# Substitutions in a nanobody against a Trm112p-like protein

The target is a Trm112p-like protein from Mesangiospermae: MRLFTHNMLSSNIKGVSNGFPLRIEVEQVLEKQVDFNPDFVKNLFPKLEWKALVDGARTLGYAELPEEADSSMLESEEFLRKVHHALLELHLEEGALTCPETGRKFPVTKGIPNMLLHEDEV

The starting nanobody, numbered sequentially along the chain, is: QVQLQESGGGLVQPGGSLRLSCAASGDFGGAFTPGWYRQAPGHQRELVAVKRNKDSEKYTESVKGRFTISRDNARKMVYLQMNSLKPEDTAVYYCNALVVDGLNDDDDFYDYWGQGTQVTVSS

Co-folded model of the target and the binder:
Amino acid sequence: MRLFTHNMLSSNIKGVSNGFPLRIEVEQVLEKQVDFNPDFVKNLFPKLEWKALVDGARTLGYAELPEEADSSMLESEEFLRKVHHALLELHLEEGALTCPETGRKFPVTKGIPNMLLHEDEV
Amino acid sequence: QVQLQESGGGLVQPGGSLRLSCAASGDFGGAFTPGWYRQAPGHQRELVAVKRNKDSEKYTESVKGRFTISRDNARKMVYLQMNSLKPEDTAVYYCNALVVDGLNDDDDFYDYWGQGTQVTVSS
């Protein structure tokens, strides 16, 4: 699971109103190179919940993102490369995602989060 | 695989309303962040609104309280309700979505864009 995916995921459990961000439990993290596309990162940046990305990146072992960011920083290639790395090149390979409200745990196996819910949970 | 088609743009007076529609063809149900961007002449493209997940929407500050994004998964539609329109809202509005092709962590992200629809707010 990449941090882009984590930034867009919430808990869909019936009755949950505060299912974001999912808490990350790490067993294994991998780094995989992805071709840099600055325009993709610039267009994606305003869609992000920045604090969740910073906290998620630190949990995966990447601490180079600034605590706060705004659109003026998109002129820096160095900043764009850091955002690209955090979003797309860090993979939670083994671990879990946990609903912050209910504590329901969703396993991550081979980089794929199992977000399947029973019908009585939606 | 996904195609996006906007409609509902036009000329409107200040204080008026428009509803933009974005029709998706293909598997739009896999899209993570359907939303709207706009670009005015001489300006960079900016995010207007995004549906991040079922519980989370983001708006640019200048449209908060006036614009509402919504999604109809059954009809594969994304809407932008624009109320209390101002001349500074004049732009080409683009439907956008990020789509993951498959369930694997190595799957490509595809950034899909519509052709754009002109919104003109003028007295």
């Amino acid at each position: 699971m990449r941090l882009f995916t984590h930034n867009m995921l919430s808990s869909n459990i019936k009755g949950v109103s505060n299912g974001f961000p999912l808490r990350i439990e790490v067993e294994q993290v991998l780094e995989k190179q992805v071709d840099f596309n600055p325009d993709f990162v610039k267009n994606l940046f305003p869609k992000l919940e920045w604090k969740a990305l910073v906290d998620g990146a630190r949990t995966l072992g990447y601490a180079e993102l600034p605590e706060e960011a705004d659109s003026s920083m998109l002129e820096s290639e160095e900043f764009l490369r850091k955002v690209h790395h955090a979003l797309l090149e860090l993979h939670l390979e083994e671990g879990a995602l946990t609903c912050p409200e209910t504590g329901r745990k969703f396993p991550v196996t081979k980089g794929i989060p199992n977000m399947l819910l029973h019908e009585d949970e939606v | 695989q996904v195609q996006l088609q906007e409609s509902g743009g036009g000329l409107v007076q200040p204080g008026g309303s428009l509803r933009l529609s974005c029709a998706a063809s293909g598997d739009f149900g896999g899209a993570f962040t359907p939303g709207w961007y706009r670009q005015a002449p001489g300006h960079q493209r900016e995010l207007v609104a995004v549906k991040r997940n079922k519980d989370s929407e983001k708006y640019t500050e200048s449209v908060k309280g006036r614009f509402t994004i919504s999604r109809d998964n059954a009809r594969k539609m994304v809407y932008l309700q624009m109320n209390s329109l101002k001349p500074e809202d004049t732009a080409v509005y683009y439907c956008n979505a990020l789509v993951v092709d498959g369930l694997n962590d190595d799957d490509d992200f595809y950034d899909y864009w519509g052709q754009g629809t002109q919104v003109t707010v003028s007295s």

All structures and changes in binding described here are predictions, not measurements.

## Trial 1: Thr33Val and Arg52Ile

In CDR1, Thr33 rests on target Met8 and hydrogen-bonds to Lys47. In CDR2, Arg52 hydrogen-bonds to target Asn7 and Lys47 and forms a salt bridge with Glu49. The bottom line is improved predicted binding, and this variant replaces the starting design as the reference.

Val33 keeps only the Met8 contact, while Ile52 lies against target Lys47, Leu48 and Glu49. Binder Asn53 gains contacts with target Asn7, Met8 and Phe20. Close nonpolar packing may outweigh the lost polar bonds, though neither substitution is tested alone.

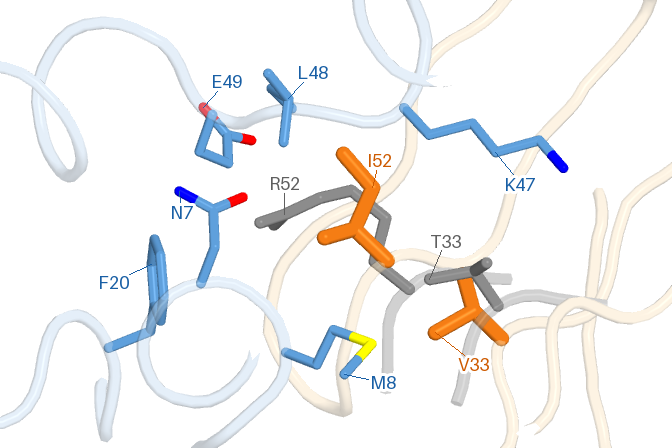
Arg52Ile and Thr33Val near target Asn7, Met8, Lys47 and Glu49, with old side chains gray, new ones orange and target residues blue. Here and below, any dashes link polar atoms that lie close in one sampled model; the discussion ignores those that don't recur across predictions.

## Trial 2: Val50Trp and Phe109Tyr

Val50 in CDR2 touches target Lys47, and Phe109 in CDR3 sits against target Arg2, Phe4, Phe40 and Leu88. These substitutions are expected to lower affinity sharply.

Trp50 adds a hydrogen bond to the target's Lys47 backbone, but binder Ile52 loses Lys47 and Glu49. Tyr109 loses target Arg2. The indole may crowd its neighbor, or the hydroxyl may suit the hydrophobic patch poorly.

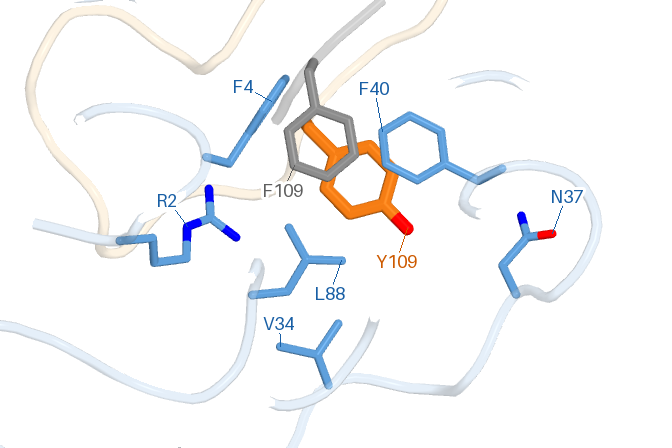
Phe109Tyr with target Arg2, Phe4, Phe40 and Leu88.

## Trial 3: Ile52Val and Leu98Met

Ile52 covers target Lys47 through Glu49, and Leu98 in CDR3 contacts target Phe4. For this variant, predicted affinity falls relative to the reference.

Met98 reaches target Leu44 as well as Phe4, but Val52, one carbon shorter, only grazes its surroundings. Looser packing at 52 is a plausible cause.

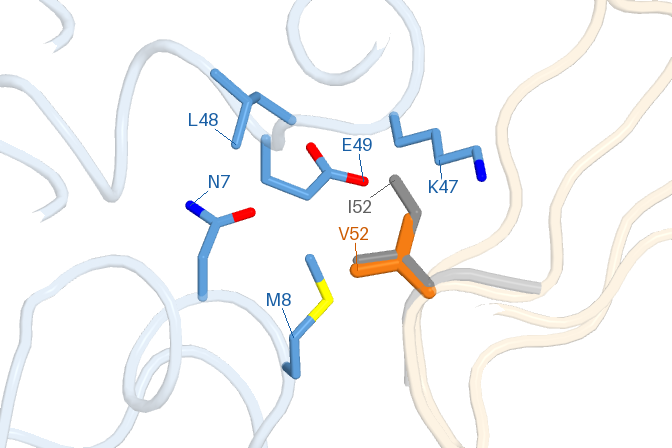
Ile52Val with target Asn7, Met8, Lys47, Leu48 and Glu49.

## Trial 4: Asp55Glu and Asp105Glu

Asp55 in CDR2 lies along target Asn18, Gly19 and Phe20. Asp105 in CDR3 hydrogen-bonds to target Met1, Arg2 and His91. The result is likely a poorer binder than the reference.

Glu55 adds bonds to the target backbone. Glu105 trades its hydrogen bonds for a salt bridge to target Lys32, still near the like-charged Glu93. Binder Tyr37, Asn53 and Lys54 also lose contacts, so the longer acids may unsettle the wider fit.

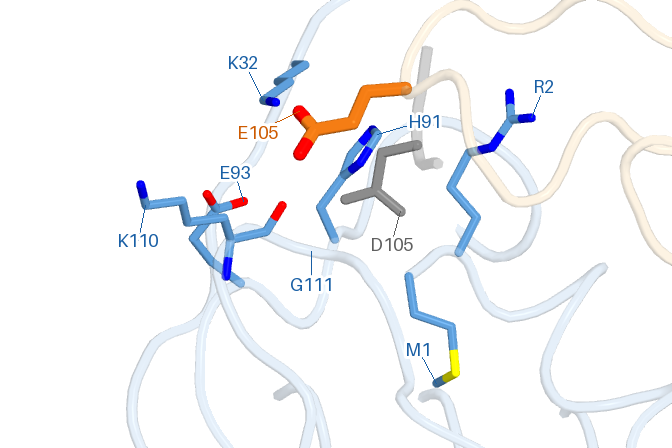
Asp105Glu with target Met1, Arg2, Lys32, His91 and Glu93.

## Trial 5: Asn104Glu and Phe109Val

Asn104 in CDR3 touches target Ile112, while Phe109 meets target Arg2, Phe4, Phe40 and Leu88. On balance, predicted binding is essentially unaffected, and the reference stays.

Glu104 still touches target Ile112, and Val109 keeps Phe4 and Phe40. Nonpolar contact with those two rings may be most of what position 109 needs.

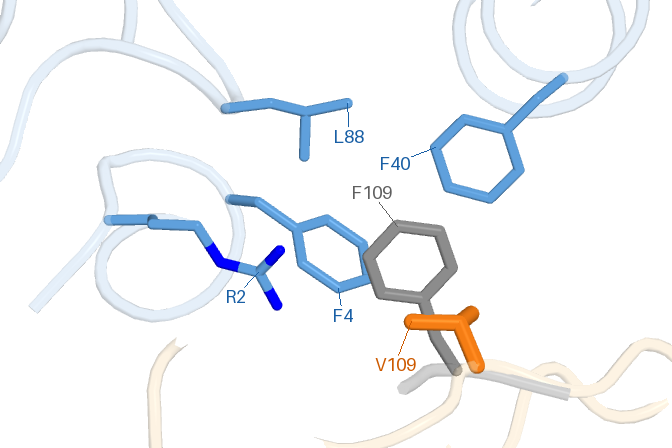
Phe109Val with target Arg2, Phe4, Phe40 and Leu88.

## Trial 6: Ile52Thr and Lys58Leu

Ile52 sits on target Lys47 through Glu49, and Lys58 in CDR2 hydrogen-bonds to the target's Leu48 backbone. The pair is expected to weaken binding greatly.

The variant cannot be placed reliably on the target, so any explanation is tentative. Threonine is smaller and more polar than isoleucine, and leucine has no amine to offer the backbone.

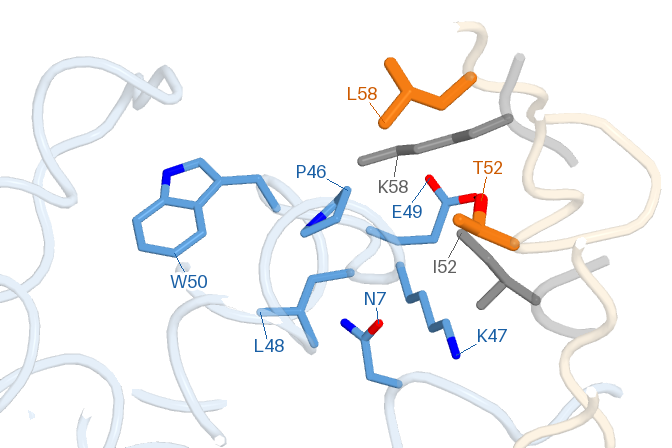
Ile52Thr and Lys58Leu near target Pro46, Lys47, Leu48 and Glu49.

## Trial 7: Ile52Asp and Asn53Ser

Beside Ile52 and its contacts with target Lys47 through Glu49, Asn53 hydrogen-bonds to the target's Asn7 backbone and touches Met8, Ser10 and Phe20. This variant's computed affinity drops far below that of the reference.

Again, no trustworthy pose emerges. Aspartate would put a negative charge near target Glu49, and serine may be too short to replace asparagine.

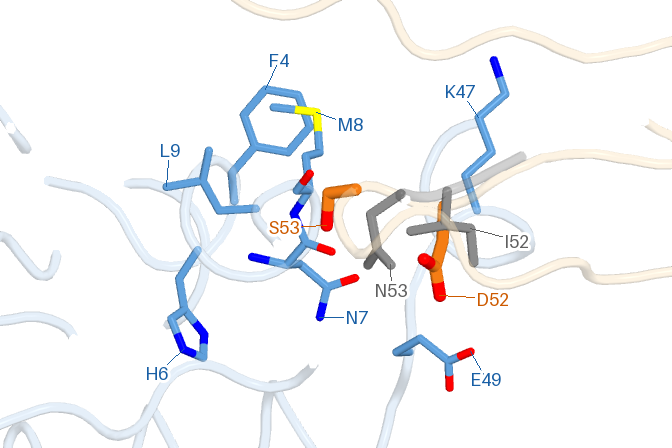
Asn53Ser and Ile52Asp, laid onto the reference's pose, near target Asn7, Met8, Lys47 and Glu49.

## Trial 8: Ile52Leu

Here Ile52, lying against target Lys47, Leu48 and Glu49, is exchanged for its isomer. The variant is likely a much poorer binder than the reference.

Its position on the target is uncertain. Since size and hydrophobicity hardly change, the site appears sensitive to shape, perhaps to isoleucine's branch at the beta carbon.

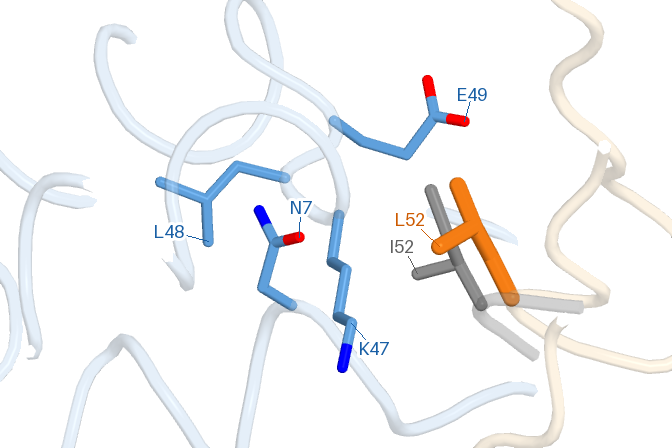
Ile52Leu with target Asn7, Lys47, Leu48 and Glu49.

## Trial 9: Asp55Tyr

Asp55 touches target Asn18 through Phe20 and hydrogen-bonds to the Gly19 backbone. The net prediction is about the same binding, so the substitution is not kept.

Tyr55 extends to target Ser10 and Ser17 and bonds to the backbone of Ser11 and Val16. Binder Asn53 and Lys54 lose contacts in the same area, which may cancel the gain.

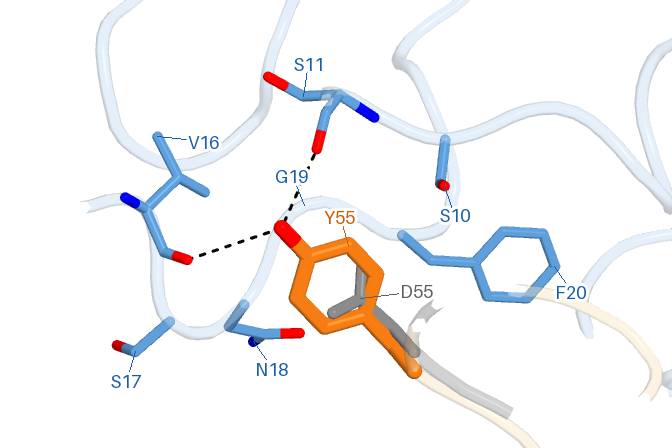
Asp55Tyr with target Ser10, Ser11 and Val16 through Phe20.

## Trial 10: Val50Gln

Val50 rests against target Lys47. Glutamine here is expected to reduce affinity steeply.

Gln50 still touches target Lys47, but binder Tyr37 loses its packing against that lysine and binder Asp111 its salt bridge. Together with the Trp50 variant, this suggests that larger side chains disturb the arrangement around Lys47.

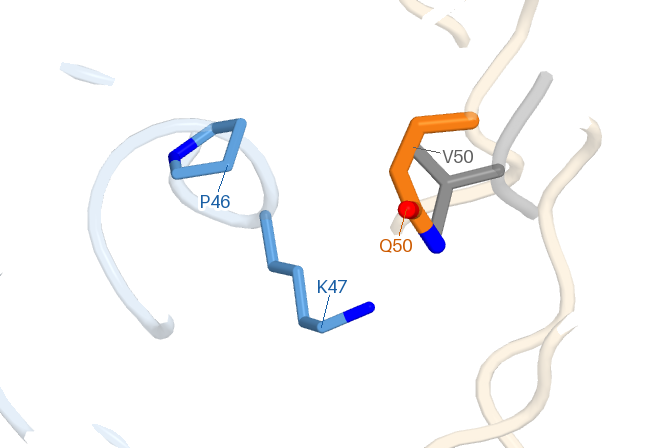
Val50Gln with target Pro46 and Lys47.

## Trial 11: Gly102Tyr and Asp107Glu

In CDR3, Gly102 has no lasting contact with the target, and Asp107 bonds through its backbone to target Arg2. Predicted affinity rises relative to the reference, and both substitutions are carried forward.

Tyr102 settles onto target Thr5, Leu9, Pro113 and Met115. Glu107 adds a salt bridge to target Arg2, a hydrogen bond to Thr5 and packing against Met1. Covering a largely hydrophobic patch and extending the acid's reach could both help, and their shares cannot be separated.

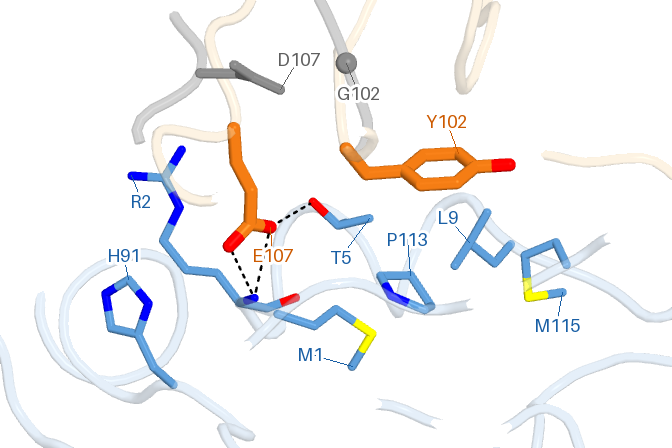
Asp107Glu and Gly102Tyr with target Met1, Arg2, Thr5, Leu9, Pro113 and Met115.

## Trial 12: Lys54Ile

Lys54 in CDR2 hydrogen-bonds to the backbone of target Ser11 and Val16 and touches Asn12. Isoleucine here likely makes a far poorer binder than the reference.

Ile54 merely brushes target Ser17, and binder Asn53 loses its hold on target Asn7, Met8 and Ser10. Without the amine, this part of CDR2 probably loses an anchor.

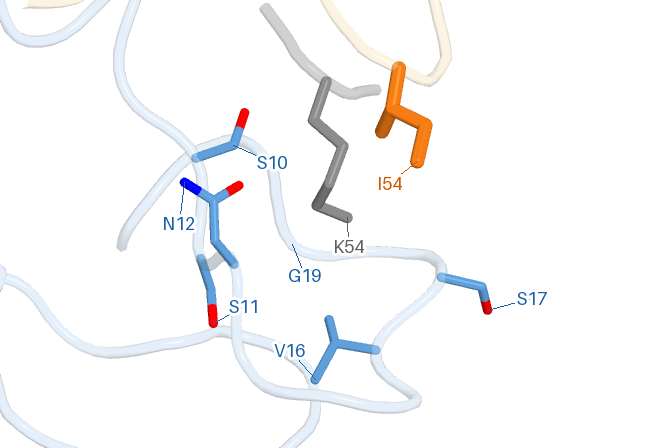
Lys54Ile with target Ser10, Ser11, Asn12, Val16 and Ser17.

## Trial 13: Glu107Trp and Asp111Thr

Glu107 engages target Met1, Arg2 and Thr5, while Asp111 in CDR3 only skims target Lys47. The bottom line is much poorer predicted binding.

Trp107 packs against target Arg2, Phe4, Phe40 and Leu88, and Thr111 makes no stable contact. The new packing apparently cannot make up for the lost salt bridge and hydrogen bonds, though removing the charge at 111 may also matter.

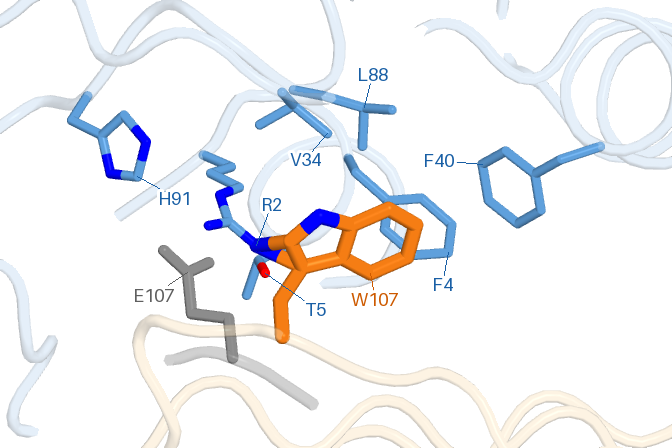
Glu107Trp with target Arg2, Phe4, Thr5, Phe40 and Leu88.

## Trial 14: Lys58Tyr and Leu103Lys

Lys58 bonds to the target's Leu48 backbone, and Leu103 in CDR3 lightly touches target Ile112. These substitutions are expected to cost a great deal of affinity.

Tyr58 lies on target Pro46 instead, Lys103 finds no steady partner, and the nanobody shifts on the target. Both variants lacking Lys58 fare badly, which hints that its bond helps set the pose, but each carries a second substitution.

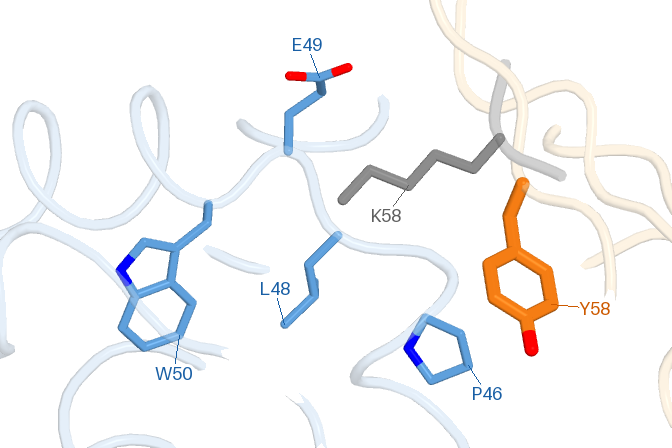
Lys58Tyr with target Pro46, Leu48, Glu49 and Trp50.

## Trial 15: Lys54Ala and Asp105Gly

Lys54 bonds to the backbone of target Ser11 and Val16. Asp105 now forms a salt bridge with target Lys32, close to Glu93. For this variant, modelled affinity decreases relative to the reference.

Ala54 makes only glancing contact with target Ser10, as does Gly105 with Ile112. Both side chains give up their polar bonds, so this trial alone cannot assign the loss.

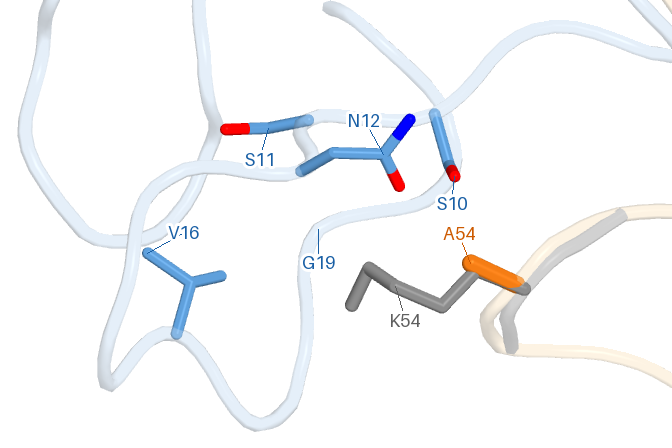
Lys54Ala with target Ser10, Ser11, Asn12 and Val16.

## Trial 16: Asp105Gly

Asp105, between target Lys32 and Glu93, is now replaced on its own. The variant is likely on par with the reference, which is retained.

Gly105 again just grazes target Ile112. Losing the attraction to Lys32 may be offset by relief from repulsion by Glu93. This points to Lys54Ala as the cause of the previous trial's loss.

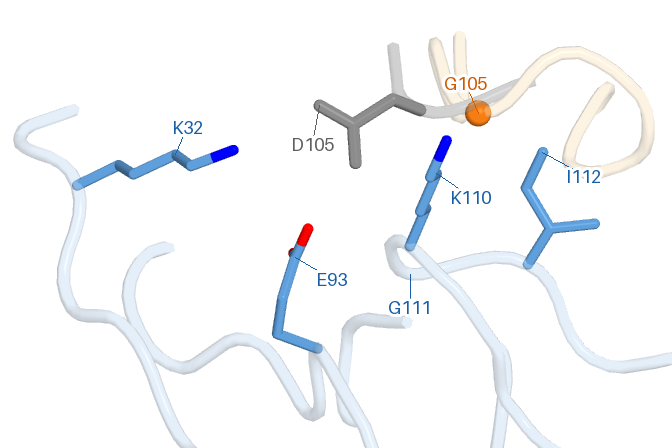
Asp105Gly with target Lys32, Glu93 and Ile112.

## Trial 17: Tyr102Arg and Glu107Asp

Tyr102 covers target Thr5, Leu9, Pro113 and Met115, and Glu107 holds target Met1, Arg2 and Thr5. The upshot is poorer predicted binding.

Arg102 has no persistent contact, and Asp107 keeps only the salt bridge to target Arg2. A charged group probably suits the hydrophobic patch poorly, and the shorter acid seems unable to reach as many partners.

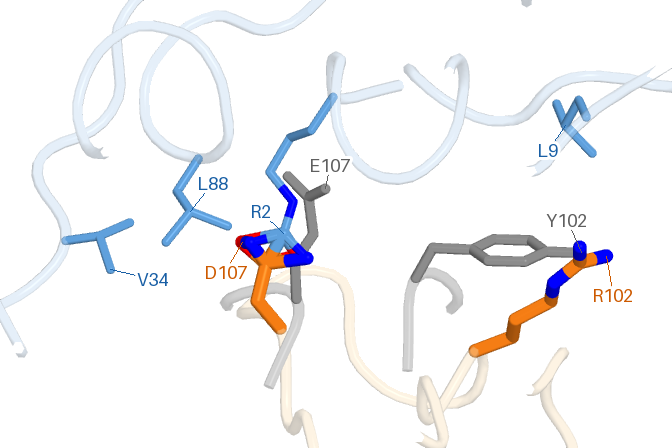
Glu107Asp and Tyr102Arg near target Arg2 and Leu9, with the old binder laid onto the new pose.

## Trial 18: Asp55Tyr

Asp55 touches target Gly19 and Phe20 and bonds to the Gly19 backbone, in a reference that now carries Tyr102 and Glu107. Tyrosine here is expected to raise affinity, and this variant becomes the reference.

Tyr55 spreads over target Ser10 and Val16 through Phe20, taking over from binder Lys54 the bonds to the Ser11 and Val16 backbone. The broader coverage probably helps, but the contacts resemble those in trial 9 and do not explain why the gain appears only now.

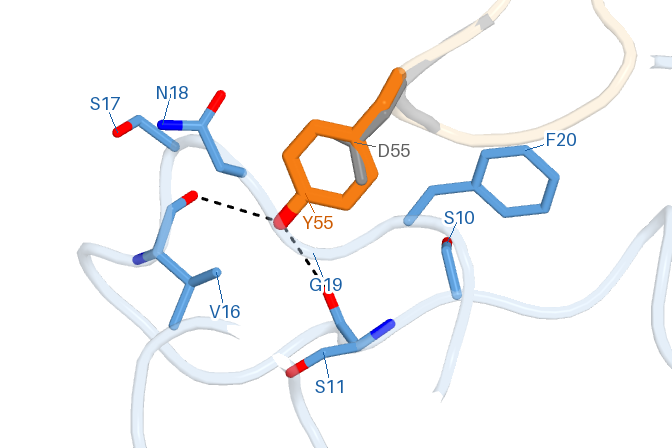
Asp55Tyr with target Ser10, Ser11 and Val16 through Phe20.

## The resulting design

The best design carries Thr33Val, Arg52Ile, Asp55Tyr, Gly102Tyr and Asp107Glu. It is predicted to bind far better than the starting nanobody, and its interface is modelled with confidence.

Its sequence is: QVQLQESGGGLVQPGGSLRLSCAASGDFGGAFVPGWYRQAPGHQRELVAVKINKYSEKYTESVKGRFTISRDNARKMVYLQMNSLKPEDTAVYYCNALVVDYLNDDEDFYDYWGQGTQVTVSS

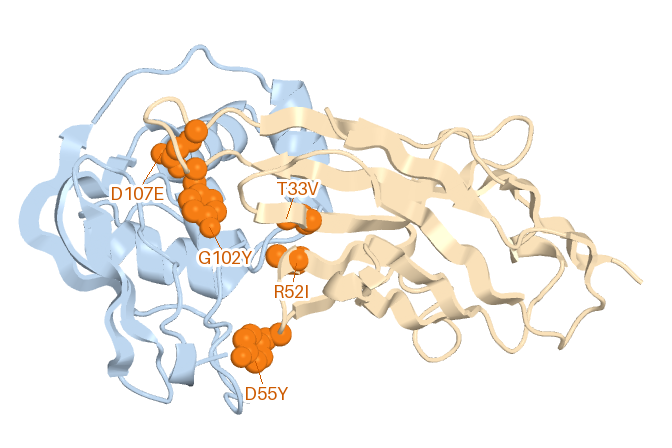
The final complex, with the target pale blue, the binder pale orange and side chains that differ from the start as orange spheres.

## What this target wants from a binder

Around target Lys47, the predictions favor a close nonpolar fit from binder Val50 and Ile52, with hydrogen bonds from binder Tyr37 and Asn96 to the lysine and from binder Lys58 to the target's Leu48 backbone. They disfavor larger residues at 50, and even leucine at 52.

Along the target loop from Ser10 to Phe20, they favor side chains that can bond to its backbone: lysine over isoleucine or alanine at binder position 54 (tested only alongside Asp55), and tyrosine at 55 once Tyr102 and Glu107 are present.

In CDR3, they favor tyrosine at 102 on the patch formed by target Leu9, Pro113 and Met115, glutamate at 107 reaching target Arg2 and Thr5, and nonpolar residues at 98 and 109 against target Phe4. Variants with arginine at 102 or tryptophan at 107 fare worse, though neither is tested alone, while the side chain at 105 appears dispensable. Throughout, the predictions favor adding contacts without displacing those the neighboring residues already make, unless the new side chain takes them over.